# Redesigning a minibinder against a type 1 pili tip component

Our target is a type 1 pili tip component from Pseudomonadota, possibly just one domain of it.

Target sequence: MRIAELIQRWSREGHARTDVRAYTVHLPLRDAARIEALHVMYPGRSDSQLMADLIRAALDELEVAMPYVPGNRVIAEDDYGDPIYEDLGPTPQFYSLSHEILRKLATAPLEK

Starting binder sequence: NEDELEDLILDFFAPQGAEQLGYQVAKALKAGGVEQVEGLKIPDVRRIVRTLEKVRKEMPSEKVERLLRNFRALLAEKQ

Structure prediction before any mutation:
Amino acid sequence: MRIAELIQRWSREGHARTDVRAYTVHLPLRDAARIEALHVMYPGRSDSQLMADLIRAALDELEVAMPYVPGNRVIAEDDYGDPIYEDLGPTPQFYSLSHEILRKLATAPLEK
Amino acid sequence: NEDELEDLILDFFAPQGAEQLGYQVAKALKAGGVEQVEGLKIPDVRRIVRTLEKVRKEMPSEKVERLLRNFRALLAEKQ
């Protein structure tokens, strides 16, 4: 989801998620003030929901910014004989690690 | 929602060793376009289009239709 779309989303009521992990962050006061201002502007969302949406949008932008670096080496072929080419960029490692970590988080006990 | 669509996309690409193509489609979903993956080779784009047609059958949505339009246009541009 792009950052530009968040304003439209925040005009609607949101629901709390249950598949979550809590983090504690210390924000510079200027950043905290901007988050609190958004809560005043969009009172149907908590500070936690606003921050989660902003972090999600930033992570999506980070993934999109990872370069696709096409290689010439074929790493596999599908059932139709079409080649699948290597990606020499960071995307495969990021997705592989994030998927492995997500699996571990999904099996961990939740606090409280 | 977009998480469910992303998971479905990745599931359709995981068989047959096509995981890396699934990652690029997920990025295109998040970007709302294919500019970041214009370097994909013709066979990869062809596979993406065929697989997205299957995803559309399983979960019809405006986002899947947009993905299909974008990747079909990319394929036509490369041919």
């Amino acid at each position: 989801m792009r950052i530009a779309e968040l304003i439209q989303r925040w005009s609607r009521e949101g629901h709390a998620r249950t598949d979550v992990r809590a983090y504690t962050v210390h924000l510079p006061l200027r950043d905290a003030a901007r988050i609190e201002a958004l809560h005043v502007m969009y009172p149907g969302r908590s500070d936690s929901q606003l921050m989660a949406d902003l972090i999600r949008a930033a992570l999506d932008e980070l993934e999109v910014a990872m370069p696709y670096v096409p290689g010439n080496r074929v790493i596999a072929e599908d059932d139709y004989g079409d080649p699948i080419y290597e990606d020499l960029g960071p995307t495969p490692q990021f997705y592989s690690l994030s998927h492995e970590i997500l699996r571990k988080l999904a099996t961990a006990p939740l606090e409280k | 929602n977009e998480d469910e669509l992303e998971d479905l996309i990745l599931d359709f690409f995981a068989p047959q060793g096509a995981e890396q193509l699934g990652y690029q489609v997920a990025k295109a979903l998040k970007a709302g376009g294919v500019e970041q993956v214009e370097g994909l080779k013709i066979p990869d784009v062809r596979r993406i289009v065929r697989t997205l047609e299957k995803v559309r059958k399983e979960m019809p949505s405006e986002k899947v239709e947009r993905l299909l339009r974008n990747f079909r246009a990319l394929l036509a541009e490369k041919q």

All the structures and outcomes here are computed predictions, not laboratory measurements.

## Step 1: Y to M at position 23

We begin in the binder's second helix, with Y to M at position 23. The tyrosine rests against the target's P92 and Y95.

The variant ranks about level, so we keep the starting design. Methionine holds both contacts and adds target T91, while binder L10 now reaches target Y95. The aromatic ring seems dispensable.

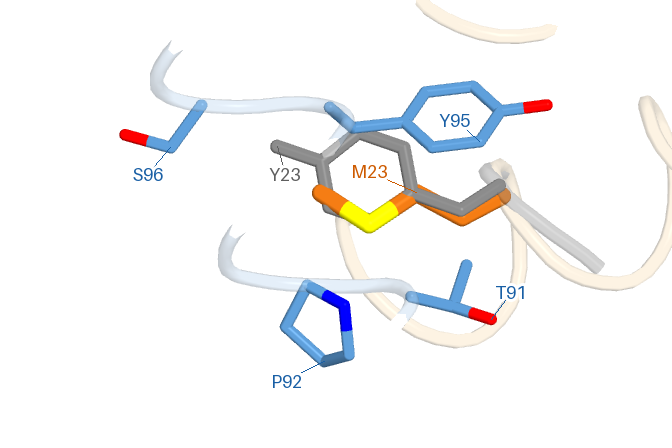
Y to M at position 23, with the old side chain in gray, the new in orange, and target T91, P92, Y95 and S96 in blue. Throughout, dashed lines are the polar contacts of just the one model drawn; some don't hold up in repeat predictions, and the text doesn't count them.

## Step 2: L to H at position 40

Now take L to H at position 40, a loop residue lying against target Y68.

This design ranks lower, and it cannot be placed reliably on the target. Plausibly, the more polar histidine is a poorer partner than leucine for the tyrosine ring.

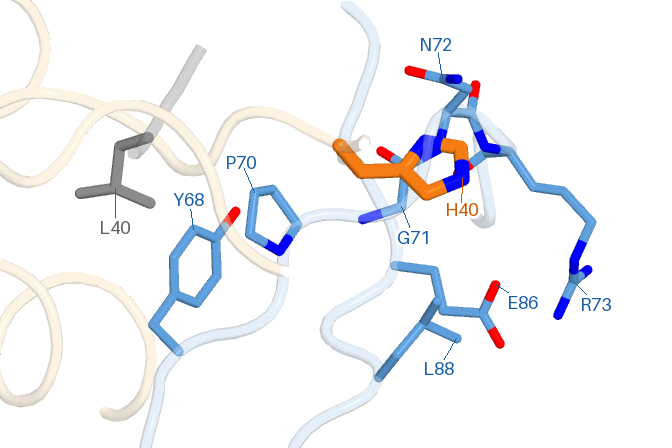
L to H at position 40, overlaid on the earlier pose near target Y68, P70 and L88.

## Step 3: A to F at position 26, Q to M at 36, R to V at 50

Here three replacements arrive together. Binder A26 touches target Y95, loop residue Q36 touches target V64, and R50, in the third helix, forms a salt bridge with target D82.

The result is far inferior by the score, with no dependable binding arrangement. Crowding by phenylalanine or loss of the charge pair could contribute, but this step cannot separate the replacements.

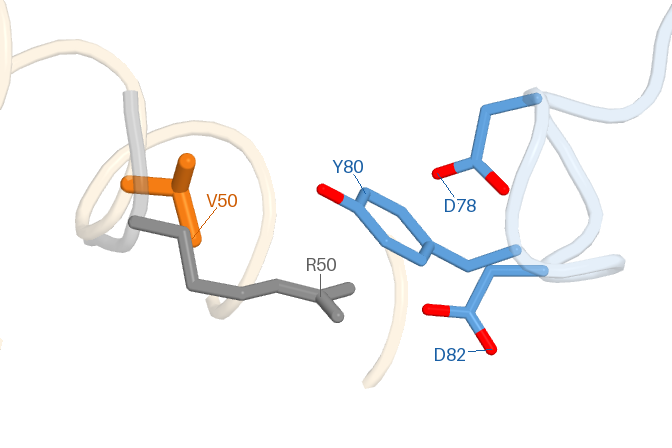
R to V at position 50, overlaid on the earlier pose near target D78, Y80 and D82.

## Step 4: Y to R at position 23

What about Y to R at position 23, where tyrosine meets target P92 and Y95?

We get a design expected to be a weaker binder, and its placement is uncertain. Since methionine is tolerated, the likely problem is putting a charge against these rings.

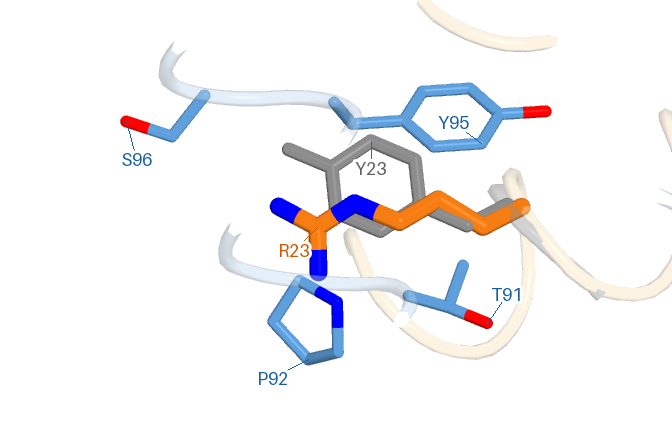
Y to R at position 23, beside target T91, P92 and Y95.

## Step 5: L to A at position 8

Next comes L to A at position 8, a first-helix residue with no consistent target contact.

The ranking is essentially unchanged, and we keep leucine. Alanine makes no lasting contact either, which probably explains the indifference.

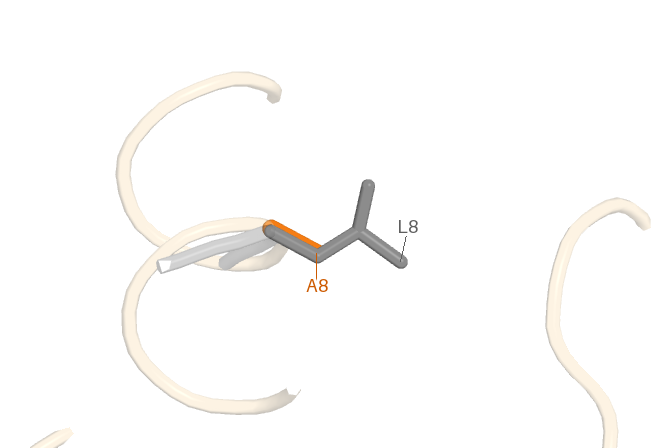
L to A at position 8, with no target residue near enough to draw.

## Step 6: N to S at position 1, L to M at 10, K to P at 41

Of these binder residues, neither N1 nor L10 regularly touches the target. K41, in a loop, hydrogen-bonds to target N72 and leans on target Y85.

The combination ranks alongside the best design so far and is not adopted. S1 stays uninvolved, M10 reaches target H99, and P41 keeps the Y85 contact without the hydrogen bond. Binder P43 also meets target D82. Gains and losses may simply cancel.

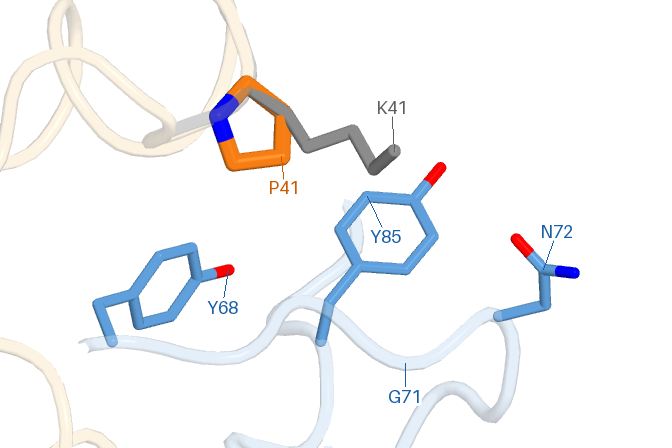
K to P at position 41, beside target Y68, N72 and Y85.

## Step 7: L to S at position 8, Y to R at 23, D to S at 44

In this set, binder L8 lies off the interface and Y23 sits against target P92 and Y95. D44, in the third helix, only grazes target Y68, P83, I84 and Y85.

The variant ranks lower, and its contacts cannot be read with confidence. Arginine at position 23 is unfavorable alone, so it could account for this without either serine being harmful.

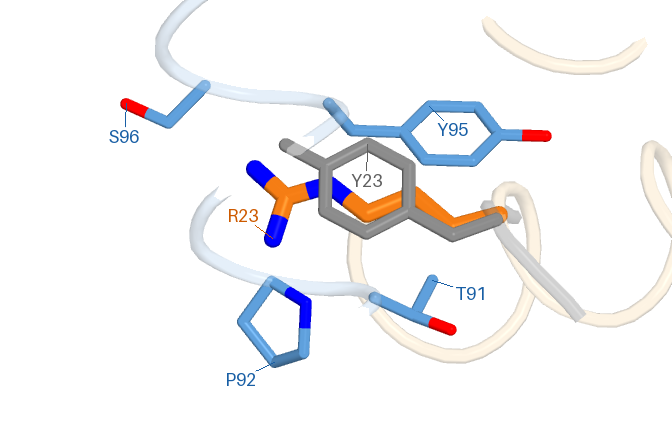
Y to R at position 23, with target P92, Y95 and S96.

## Step 8: A to F at position 26

Now consider A to F at position 26 by itself. This small second-helix residue touches target Y95.

By the score, the replacement is inferior. No clear docking emerges, and I would infer that phenylalanine is too bulky here. The drop is smaller than in step 3, suggesting that one or both of the other replacements there also cost something.

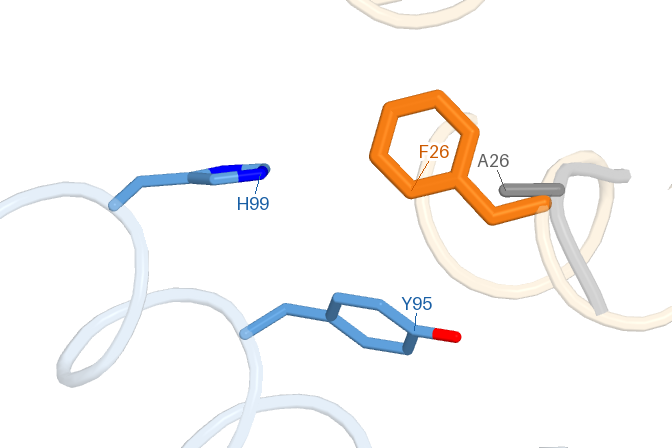
A to F at position 26, beside target Y95 and H99.

## Step 9: Q to N at position 16

Q to N at position 16 shortens a first-helix side chain that touches and hydrogen-bonds to target D79.

The two designs rank about equally, so glutamine stays. Asparagine only brushes target A76, E77, D79 and I84, and binder R47 loses its salt bridge to target D78. Apparently neither polar interaction is essential.

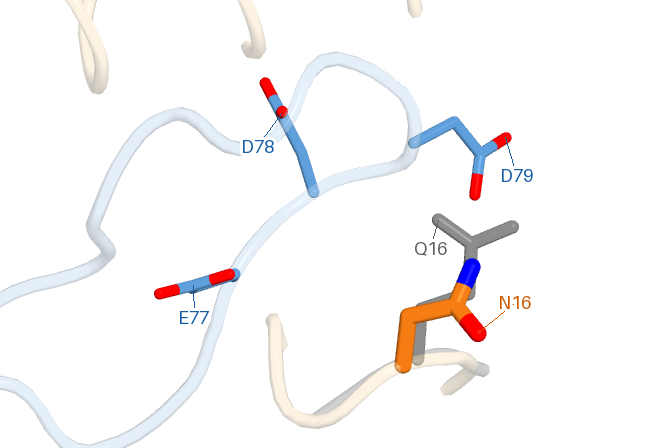
Q to N at position 16, beside target E77, D78 and D79.

## Step 10: Y to K at position 23, L to K at 40, D to N at 44

These replacements involve binder Y23, against target P92 and Y95, binder L40, against target Y68, and binder D44, which skims the target's surface.

The design ranks far lower and has no reliable placement. Two largely nonpolar contacts receive charged side chains, a likely cause given steps 2 and 4, although no replacement is isolated.

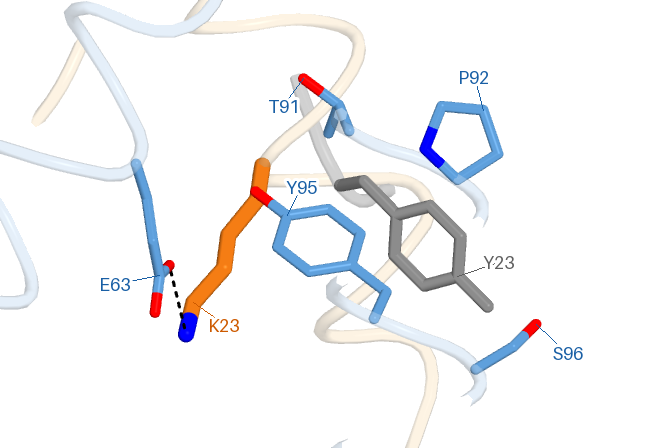
Y to K at position 23, beside target E63, P92 and Y95.

## Step 11: Q to G at position 24, K to E at 30, R to S at 47

Binder Q24 touches target Y68 and hydrogen-bonds to D87. Binder K30 lies against target D60, pairs with E63 and hydrogen-bonds to Y95. Binder R47 forms a salt bridge with target D78.

Replacing all three gives what is expected to be a much weaker binder, with unresolved contacts. Glycine may loosen the helix, and glutamate would face two acidic target residues. We cannot apportion the loss.

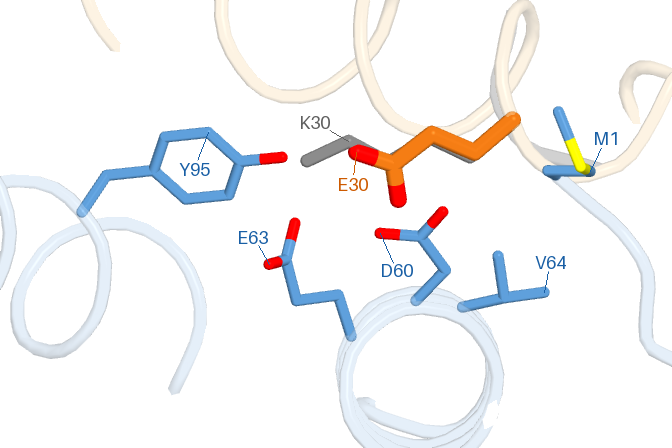
K to E at position 30, overlaid on the earlier pose near target D60, E63 and Y95.

## Step 12: A to L at position 18, L to I at 21, A to M at 31

All three sit in the binder's second helix. A18 just reaches target I84, L21 rests on that same residue, and A31 meets target V64.

This variant is inferior by the score, and no trustworthy complex is predicted. Every side chain stays nonpolar, so size or shape is the likelier issue, though we cannot say where.

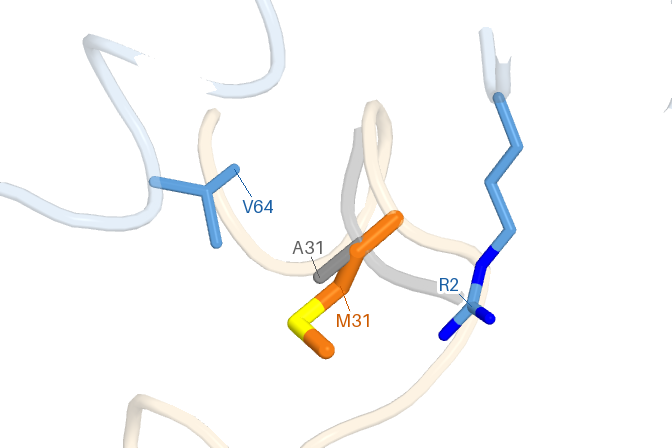
A to M at position 31, beside target R2 and V64.

## Step 13: Y to M at position 23, K to P at 41, D to S at 44

Recall that binder Y23 touches target P92 and Y95, binder K41 engages target N72 and Y85, and binder D44 makes only glancing contacts.

Together, these replacements rank higher, and this becomes the best design so far. M23 covers target T91, P92 and Y95, P41 rests on target Y68 and Y85, and S44 grazes target P83. Target Y95 gains binder L10 as a partner but loses K27, and binder P43 meets target D82.

Proline may stiffen the loop, while serine removes a negative charge near an acidic stretch of the target. Each has appeared before without a gain, as has M23, so the credit stays with the combination.

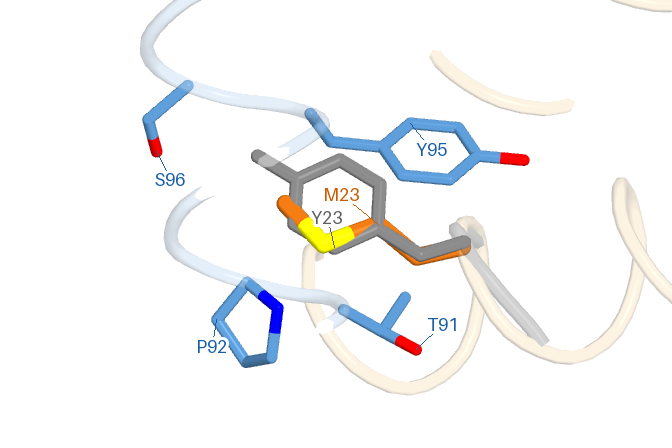
Y to M at position 23, with target T91, P92 and Y95.

## Step 14: L to M at position 10

On that new background we try L to M at position 10, where the first-helix leucine now touches target Y95.

The variant is superior by the score, and we carry it forward. Methionine keeps the contact, and binder E6 gains a hydrogen bond to the same tyrosine. Meanwhile, binder Q16 loses its hydrogen bond to target D79, P43 its contact with target P83, and R50 a salt bridge to target D78.

Flexible methionine may fit Y95 better once position 23 is also methionine. That would suit step 6, where M10 meets target H99 instead and the ranking holds level.

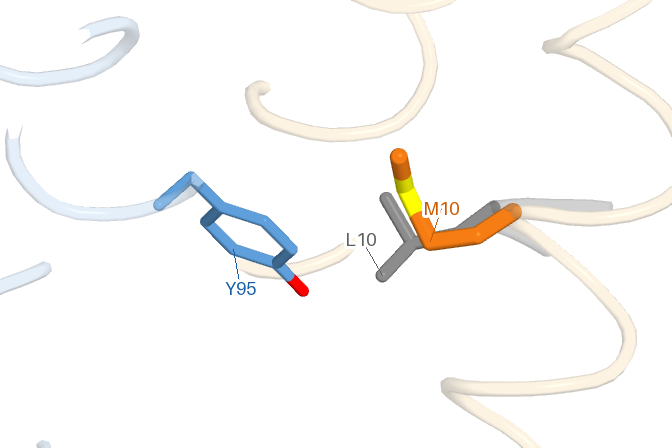
L to M at position 10, beside target Y95.

## Step 15: E to V at position 6, K to E at 27, P to L at 41

Binder E6 hydrogen-bonds to target Y95 but sits near the like-charged E63. Binder K27 touches target V64 and T91, hydrogen-bonding to T91 and the M66 backbone. Binder P41 lies against target Y68.

This design falls far lower in the ranking, without a convincing bound position. I suspect the charge reversal, since glutamate cannot donate hydrogen bonds as lysine does, but the other replacements may contribute.

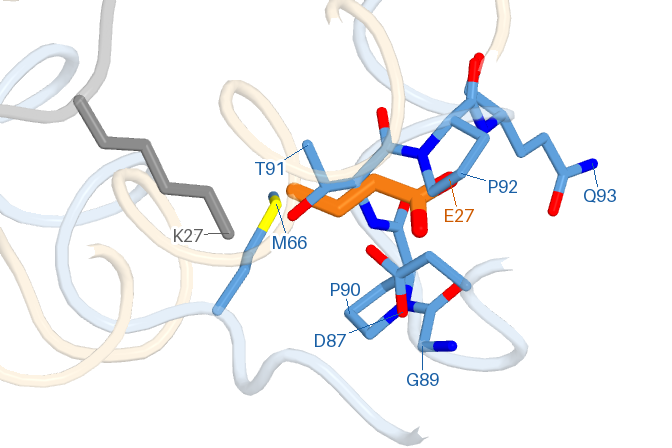
K to E at position 27, overlaid on the earlier pose near target M66, D87 and T91.

## Step 16: A to E at position 76

A to E at position 76 takes us to the binder's fourth helix, where alanine has no regular target contact.

The variant ranks lower and is set aside. Glutamate also stays off the interface, although binder P43 regains target P83 and binder R50 pairs with target D78 and D82. These contacts do not explain the drop.

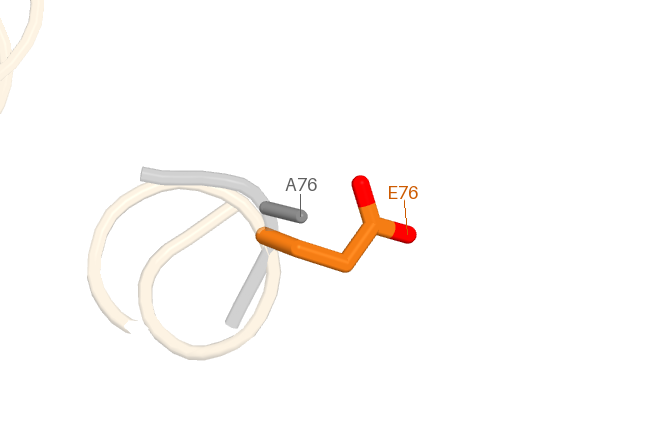
A to E at binder position 76, with no target residue near enough to draw.

## Step 17: R to L at position 47

Consider R to L at position 47, in the third helix. In the best design so far, this arginine touches target I84 and hydrogen-bonds to the backbone of target E77.

The new design is expected to be a stronger binder, and we keep it. Leucine retains the I84 contact without the hydrogen bond, and binder D3 loses its salt bridge to target R17. Nonpolar contact is probably what matters here, and leucine supplies it without partly burying a charge.

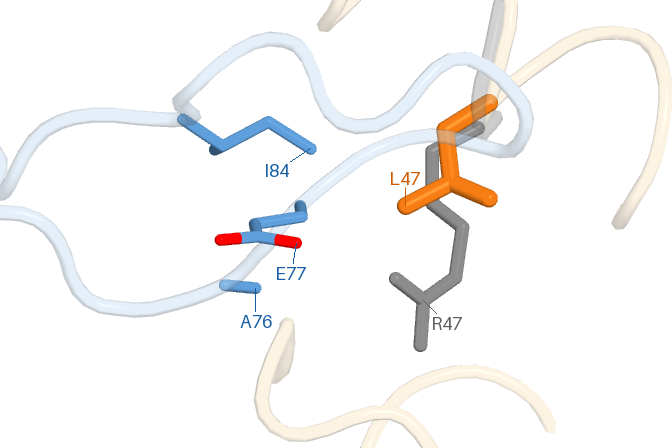
R to L at position 47, beside target A76, E77 and I84.

## Step 18: K to M at position 27, A to D at 31, P to G at 43

Binder K27 lies against target E63, V64 and T91, with its hydrogen bonds to M66 and T91. Binder A31 touches target V64, and binder P43 touches target D78 and D82.

The combination is far inferior by the score, and where it would sit is unclear. Methionine cannot replace lysine's hydrogen bonds, aspartate puts a charge against valine, and glycine adds flexibility. Any of these could be responsible.

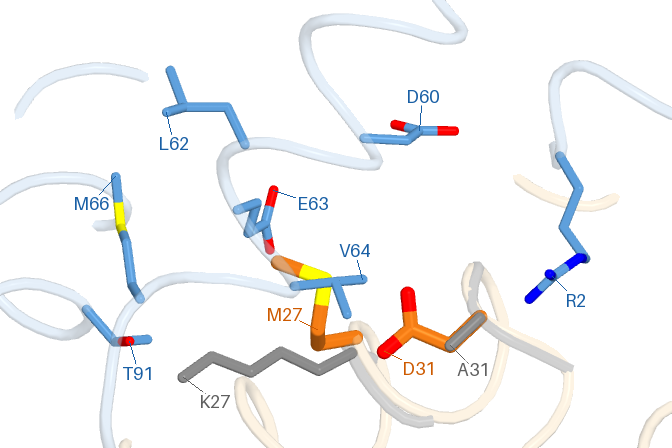
K to M at position 27 and A to D at position 31, overlaid on the earlier pose near target E63, V64, M66 and T91.

## The resulting design

The overall best comes from step 17. It carries L to M at position 10, Y to M at 23, K to P at 41, D to S at 44 and R to L at 47. It ranks far higher than the start, and its interface is confidently predicted.

Final binder sequence: NEDELEDLIMDFFAPQGAEQLGMQVAKALKAGGVEQVEGLPIPSVRLIVRTLEKVRKEMPSEKVERLLRNFRALLAEKQ

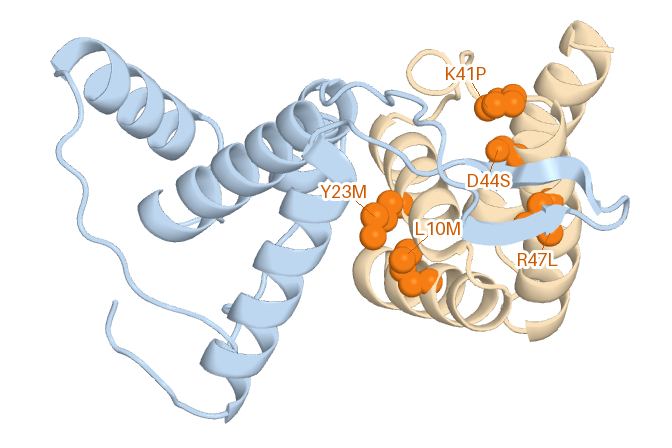
The whole final complex, with the target pale blue, the binder pale orange and side chains that differ from the start as orange spheres.

So what does this target want? The predictions favor nonpolar side chains on its rings and hydrophobic residues: methionines at binder positions 10 and 23 around target Y95, leucine at 40 and proline at 41 against target Y68, and leucines at 21 and 47 against target I84. M23 and P41 earn their places only as a group with the small, neutral S44.

The favored design also keeps polar anchors, though none is tested alone. Binder Q24 hydrogen-bonds to target D87, K27 to target M66 and T91, and K30 pairs with target E63. Binder R46 and R50 offer positive charges to the target's acidic D78, D79 and D82.

The predictions disfavor positive charge at binder position 23, a bulky ring at 26, histidine at 40 and, for unclear reasons, glutamate at 76. From combined replacements, they more tentatively favor keeping position 31 small and avoiding acidic side chains at 27 and 30.